The target is an acyl carrier protein from Marinoscillum sp.

Target sequence: MITTAEIESLIKEMISKETGIRLTDMSSQSSFHQLGLDSVNSLFLLGDLEDALNLDIDPLSLYDNPTIESFSAYINDLQNARI

Starting nanobody (numbered sequentially along the chain): QVQLQESGGGLVQPGGSLRLSCAASGTISNIFYMGWYRQAPGKERELVASIFRDGYTNYAESVEGRFTISRDNVKNTLYLQMNSLKPEDTAMYYCRDIIDGSWGQGTQVTVSS

A model of the two together, with the target as the first chain:
């Protein structure tokens, strides 16, 4: 099962794919807003994560978990709750 | 769960090349996110290169331009082509299905004169 740290890496790589931001320019503490993700790019990120992890992710969870670190922890919890 | 086996490591001189292979027991084409990691003595395991199912790749800054990750869905194999090798590339190299969390056993790469 993918770990929280690996979910962070996956999210960073997906953001890099969409925006061109280098992996070395992102940290766990980076917020999606600070990285320049708009509403559309955020929905594409969620769709990619849903496909990769076979999850159903509430778009509002990005407001509750606005950093790579916090959102990765939320995704890990969501993944573990779907036994 | 996919079982993974690395090969292709060895001893090579600086500036040399190696190609690592990772044979998978399952169907690799369904794996969304795979990668190569390495662990040098006394250091933590680090992601070196990754590849998405659609072919999009990412590389650690230290290897960009020198290493190329690829996948062959027919042979069910993940590759890492390593060119212009440096002594700091010396490490145990592992392939991984990152979504599943499966690790290979590792293959040693040693770059020394």
């Amino acid at each position: 099962m993918i770990t929280t740290a690996e979910i962070e890496s996956l999210i960073k790589e997906m953001i890099s794919k969409e925006t061109g931001i280098r992996l070395t320019d992102m940290s766990s503490q980076s917020s999606f807003h600070q990285l320049g993700l708009d509403s559309v790019n955020s929905l594409f990120l969620l769709g990619d994560l849903e496909d990769a992890l076979n999850l159903d992710i509430d778009p509002l969870s990005l407001y509750d978990n606005p950093t790579i670190e916090s959102f990765s922890a939320y995704i890990n919890d969501l993944q573990n709750a779907r036994i | 769960q996919v079982q993974l086996q690395e090969s292709g490591g060895g001893l090579v001189q600086p500036g040399g090349s190696l190609r690592l292979s990772c044979a998978a027991s399952g169907t690799i084409s369904n794996i969304f996110y795979m990668g190569w990691y390495r662990q040098a003595p006394g250091k933590e395991r680090e992601l070196v290169a990754s590849i998405f199912r659609d072919g999009y790749t990412n590389y650690a800054e230290s290897v960009e331009g020198r290493f190329t990750i690829s996948r062959d869905n027919v042979k069910n194999t993940l590759y890492l082509q390593m060119n212009s090798l440096k002594p700091e590339d010396t490490a145990m190299y592992y392939c991984r299905d990152i979504i599943d969390g499966s690790w290979g056993q590792g293959t040693q790469v040693t770059v020394s004169s």

All structures and binding effects here come from computation rather than measurement.

## Variant 1: Y56I

Checked in silico, Y56I looks like a large downgrade for binding. In the starting design, Y56 of the binder's CDR2 lies against target K17. With isoleucine, the complex has no reliable modelled arrangement. I suspect a short, branched side chain cannot replace the flat ring along the lysine's hydrocarbon stem.

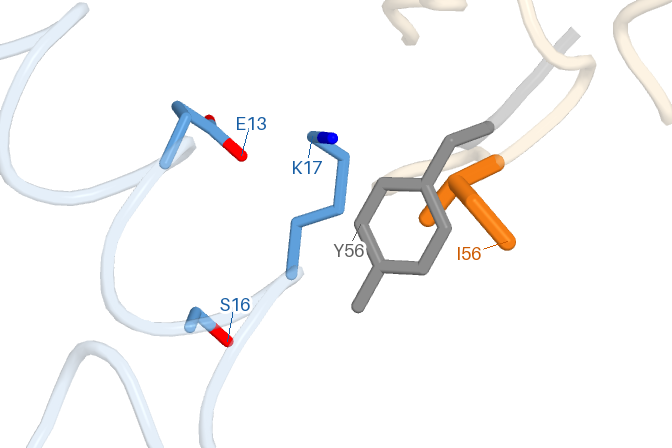
Y56I near target E13, S16 and K17, with the old side chain gray, the new one orange and target residues blue. The close-ups each come from a single predicted structure, whose polar contacts are dashed; a bond that most other predictions lack is treated as absent in the text.

## Variant 2: Y56E

The predicted interface after Y56E is much less stable. Glutamate might in principle pair with target K17, but again no dependable docking emerges. Complementary charge appears to be a poor substitute for the tyrosine, so the starting design stays.

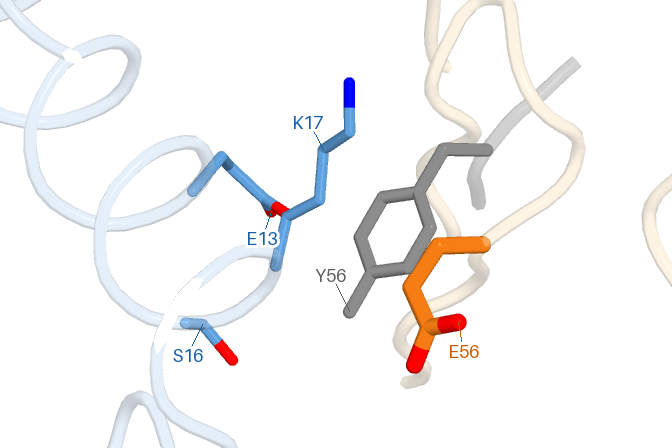
Y56E beside target E13, S16 and K17.

## Variant 3: F52L

Under F52L, the interface is predicted to become stronger. Binder F52, in CDR2, covers target L10, E13, M14 and K17, whereas leucine only grazes L10 and K17. Meanwhile, binder Y56 gains a hydrogen bond to target S16. That may offset the lost packing, though the contacts do not fully explain the gain. F52L is carried forward.

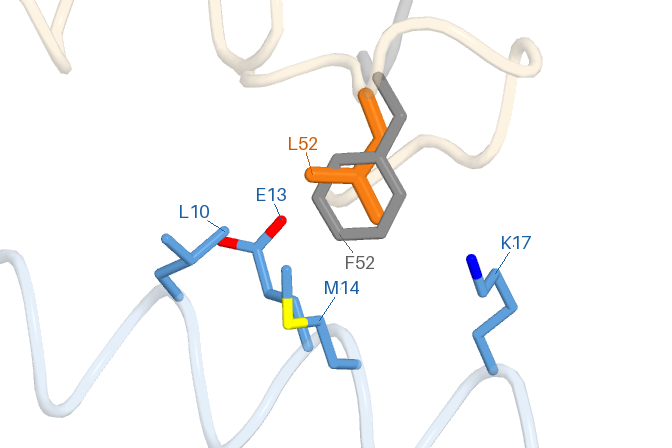
F52L with target L10, E13, M14 and K17.

## Variant 4: Y33W

I'd call Y33W about neutral for predicted binding. Binder Y33, in CDR1, rests on target L10 and E13 and hydrogen-bonds to E13. Tryptophan loses that bond but extends the packing to target I2 and S9, while binder Y56 and I98 lose their packing against target S16 and I2, respectively. The gains and losses may cancel, and tyrosine stays.

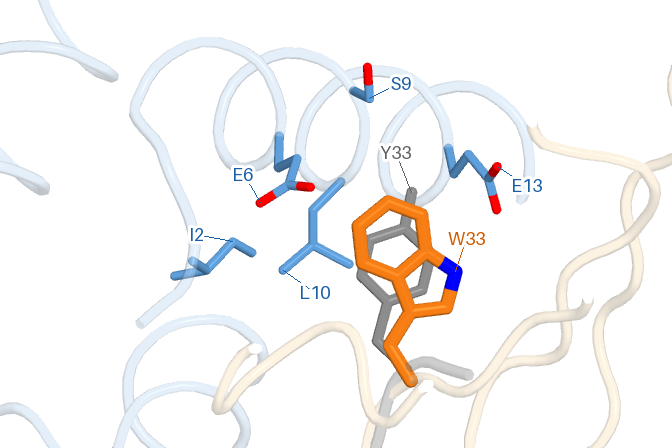
Y33W among target I2, E6, S9, L10 and E13.

## Variant 5: Y33L

Relative to the best design so far, Y33L seems to strongly disfavor the modelled complex. Leucine still meets target L10 and E13, but offers neither tyrosine's hydrogen bond nor tryptophan's reach, which probably accounts for the drop. Other contacts shift both ways: binder I99 picks up target L10, for instance, while binder I98 leaves target I2 and E6.

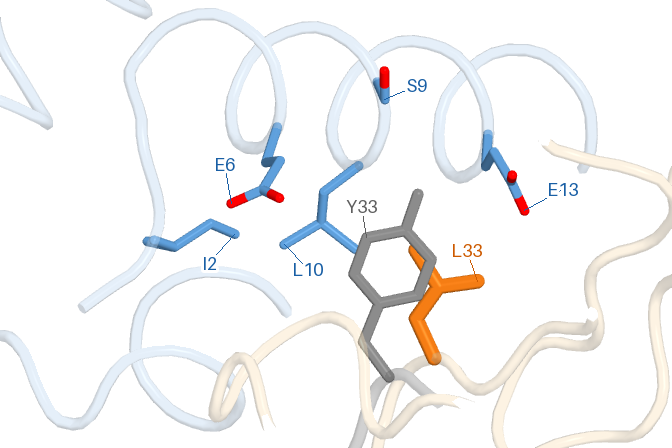
Y33L among target I2, E6, S9, L10 and E13.

## Variant 6: I99R

Computationally, I99R looks like a major downgrade. Binder I99, in CDR3, sits against target L53 and makes a backbone hydrogen bond with target I2. Arginine keeps neither and merely brushes target A52, and the backbone bond from binder D100 to target M1 also goes. A long, charged side chain probably suits this hydrophobic spot badly and unsettles the loop's pairing with the target's N-terminus.

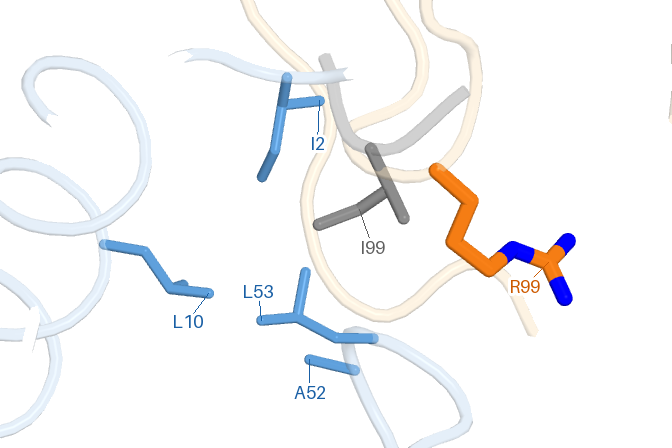
I99R near target I2, L10, A52 and L53.

## Variant 7: F32L

After F32L, the predicted interface is far less stable. Binder F32, in CDR1, nestles against target M14 and A52, and with leucine there is no trustworthy placement of the binder. Since both side chains are hydrophobic, the ring's size or flatness is probably what matters.

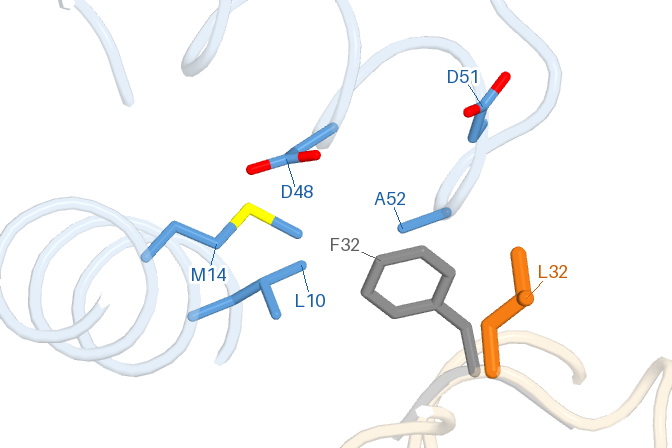
F32L with target L10, M14, D48, D51 and A52.

## Variant 8: Y56I

Under Y56I, now made alongside L52, the interface is expected to become much weaker. Here binder Y56 hydrogen-bonds to target S16 and lies against both S16 and K17. Isoleucine has neither hydroxyl nor ring, and once more the docking is uncertain. The best design so far still carries F52L alone.

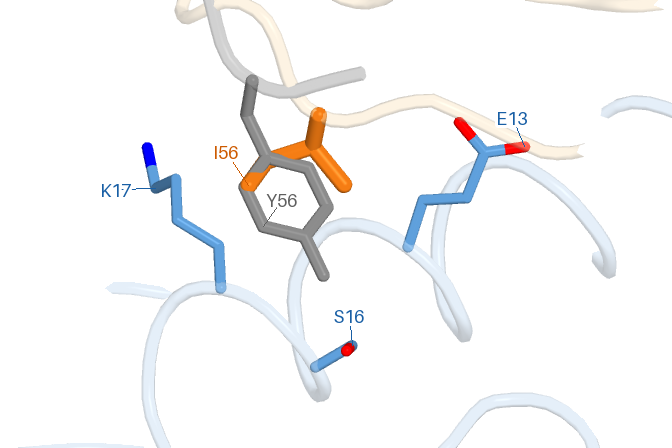
Y56I beside target E13, S16 and K17.

## Variant 9: F32W

I'd call F32W a predicted winner for binding the target. Tryptophan keeps phenylalanine's contacts with target M14 and A52, adds packing on D48 and D51, and hydrogen-bonds to D51. The indole, a broad ring with an NH donor, plausibly suits a hydrophobic patch with an acidic rim. Binder L52 and D54 also settle against target E13 and K17, respectively, while binder N58 leaves E13. F32W joins F52L in the best design so far.

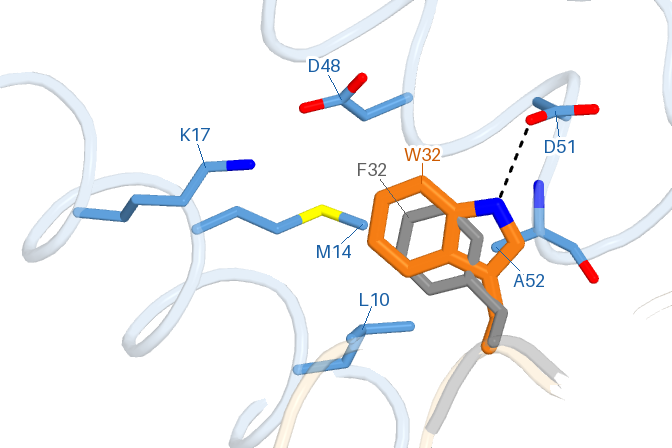
F32W with target L10, M14, K17, D48, D51 and A52.

## Variant 10: R53V

Compared with the best design so far, R53V seems to leave predicted complex formation essentially unaffected. Binder R53, in CDR2, forms a salt bridge with target D51, and valine makes no lasting contact. The bridge apparently adds little, perhaps because water competes for both charges. Arginine is retained.

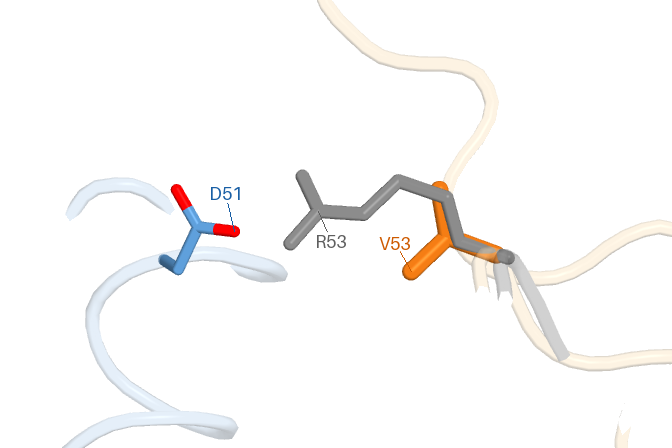
R53V near target D51.

## Variant 11: L52A

In the calculations, L52A looks like a severe downgrade. Binder L52 now leans on target E13, and trimming it to a methyl group leaves no convincing bound arrangement. Even with few close contacts, leucine may fill space that alanine cannot.

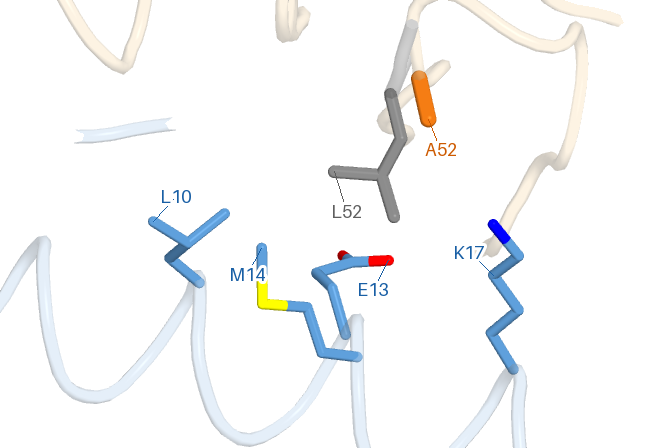
L52A with target L10, E13, M14 and K17.

## Variant 12: G101Y

The modelled interface after G101Y is plausibly less stable. Binder G101, in CDR3, only skims target M1, while tyrosine lies against M1 and hydrogen-bonds to its backbone. However, binder D100 loses its own backbone bond to M1, and binder L52 slips off target E13. The new contacts seem to cost more than they return, possibly because the loop needs glycine's flexibility. Glycine stays.

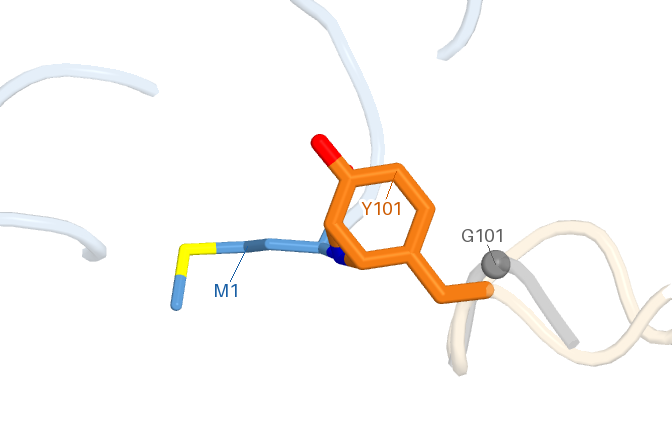
G101Y beside target M1.

## Variant 13: Y33F

Under Y33F, the interface is predicted to become far weaker. Phenylalanine keeps the packing on target L10 and E13 and adds S9, but the hydrogen bond to E13 disappears, as does binder I98's contact with target I2. Only the hydroxyl has been removed, so I infer that it matters greatly on a ring this size. Tryptophan's extra bulk may be what lets it do without the bond.

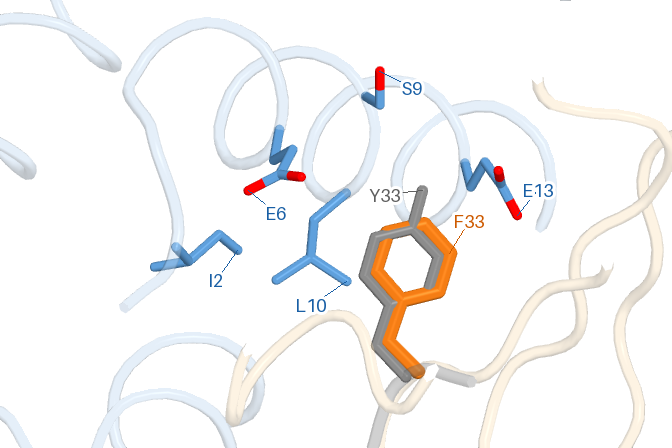
Y33F among target I2, E6, S9, L10 and E13.

## Variant 14: S50H

I'd call S50H a winner for computed binding. Binder S50, in CDR2, hydrogen-bonds to target E13, and histidine keeps that bond while also packing against the glutamate. Doing both jobs probably outweighs the packing lost between binder L52 and target E13, and between binder D54 and target K17. The best design so far now carries F32W+S50H+F52L.

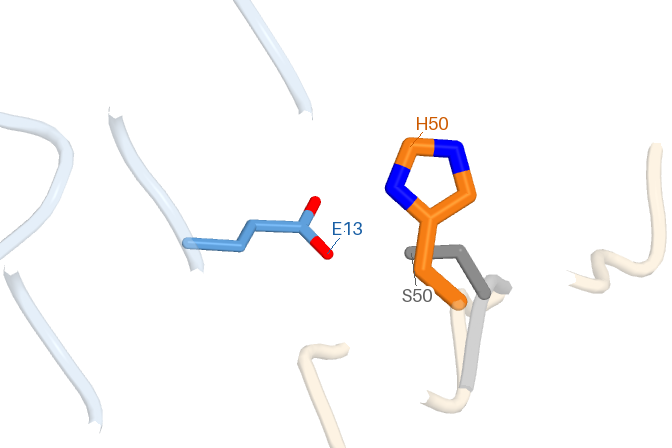
S50H beside target E13.

## Variant 15: L52F

Against the best design so far, L52F seems to favor complex formation in the prediction. Leucine makes only glancing contact with target L10, E13, M14 and K17, while phenylalanine sits snugly on all four. Binder W32 gains target L10 and binder I99 gains target A52, though binder Y56 and N58 shed some packing.

This reverses variant 3, so the preference at position 52 appears to depend on its surroundings. W32 and H50 have both arrived since then, and neither can be singled out as the cause. Phenylalanine is carried forward.

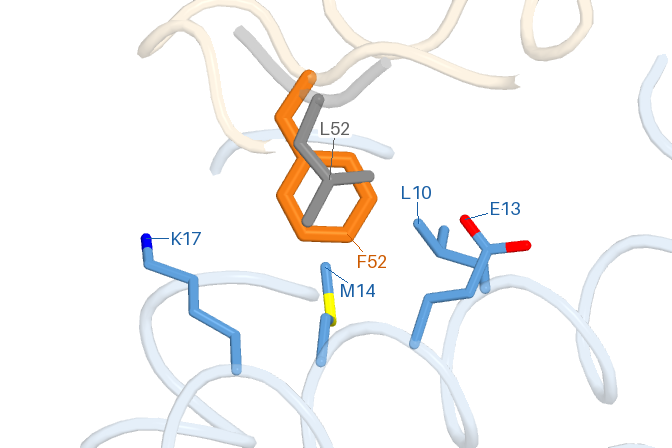
L52F with target L10, E13, M14 and K17.

## Variant 16: Y33F

Checked in silico alongside H50 and F52, Y33F again looks like a large downgrade. The ring stays on target L10 and E13, but the hydrogen bond to E13 is gone, and binder W32 loses target L10. Histidine's bond to the same glutamate apparently cannot stand in for tyrosine's, so Y33 stays.

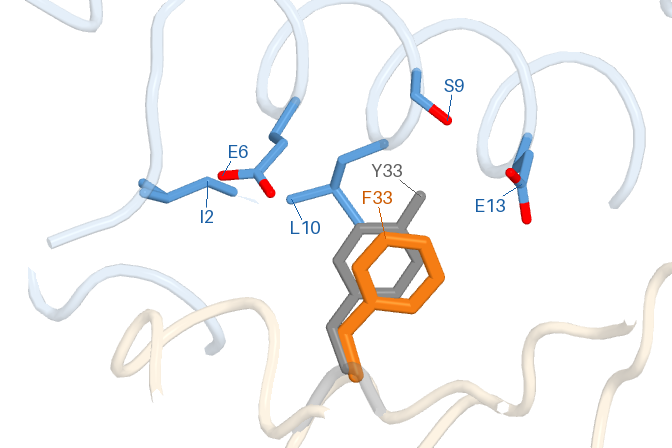
Y33F among target I2, E6, S9, L10 and E13.

## What the target wants

The best design overall is variant 15, which differs from the start by F32W+S50H. It is predicted to bind much better than the starting nanobody, and its interface is modelled with confidence.

Final sequence: QVQLQESGGGLVQPGGSLRLSCAASGTISNIWYMGWYRQAPGKERELVAHIFRDGYTNYAESVEGRFTISRDNVKNTLYLQMNSLKPEDTAMYYCRDIIDGSWGQGTQVTVSS

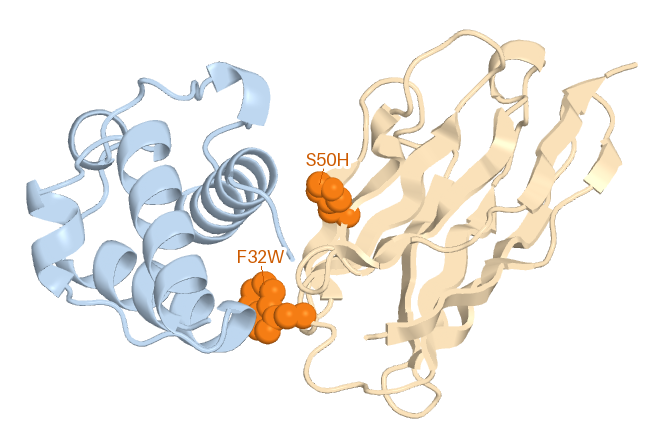
The whole final complex, with the target pale blue, the binder pale orange and side chains that differ from the start as orange spheres.

The predictions favor aromatic side chains against the target's helices, especially rings that also hydrogen-bond. Binder position 32 does best with tryptophan, covering target L10, M14 and A52 and bonding to D51. Target E13 is well served by binder Y33 and H50 together, and binder Y56 suits target S16 and K17. Position 52 needs hydrophobic bulk, with phenylalanine preferred once W32 and H50 are present.

In CDR3, the predictions favor keeping hydrophobic I99 against target A52 and L53, keeping G101, and preserving the backbone bonds to target M1 and I2. Among the salt bridges, binder R53 to target D51 looks dispensable, while binder D54 to target K17 and binder R96 to target E6 remain untested.

The binder edits to avoid, on these predictions, are leucine at 32, leucine or phenylalanine at 33, alanine at 52, isoleucine or glutamate at 56, arginine at 99 and tyrosine at 101.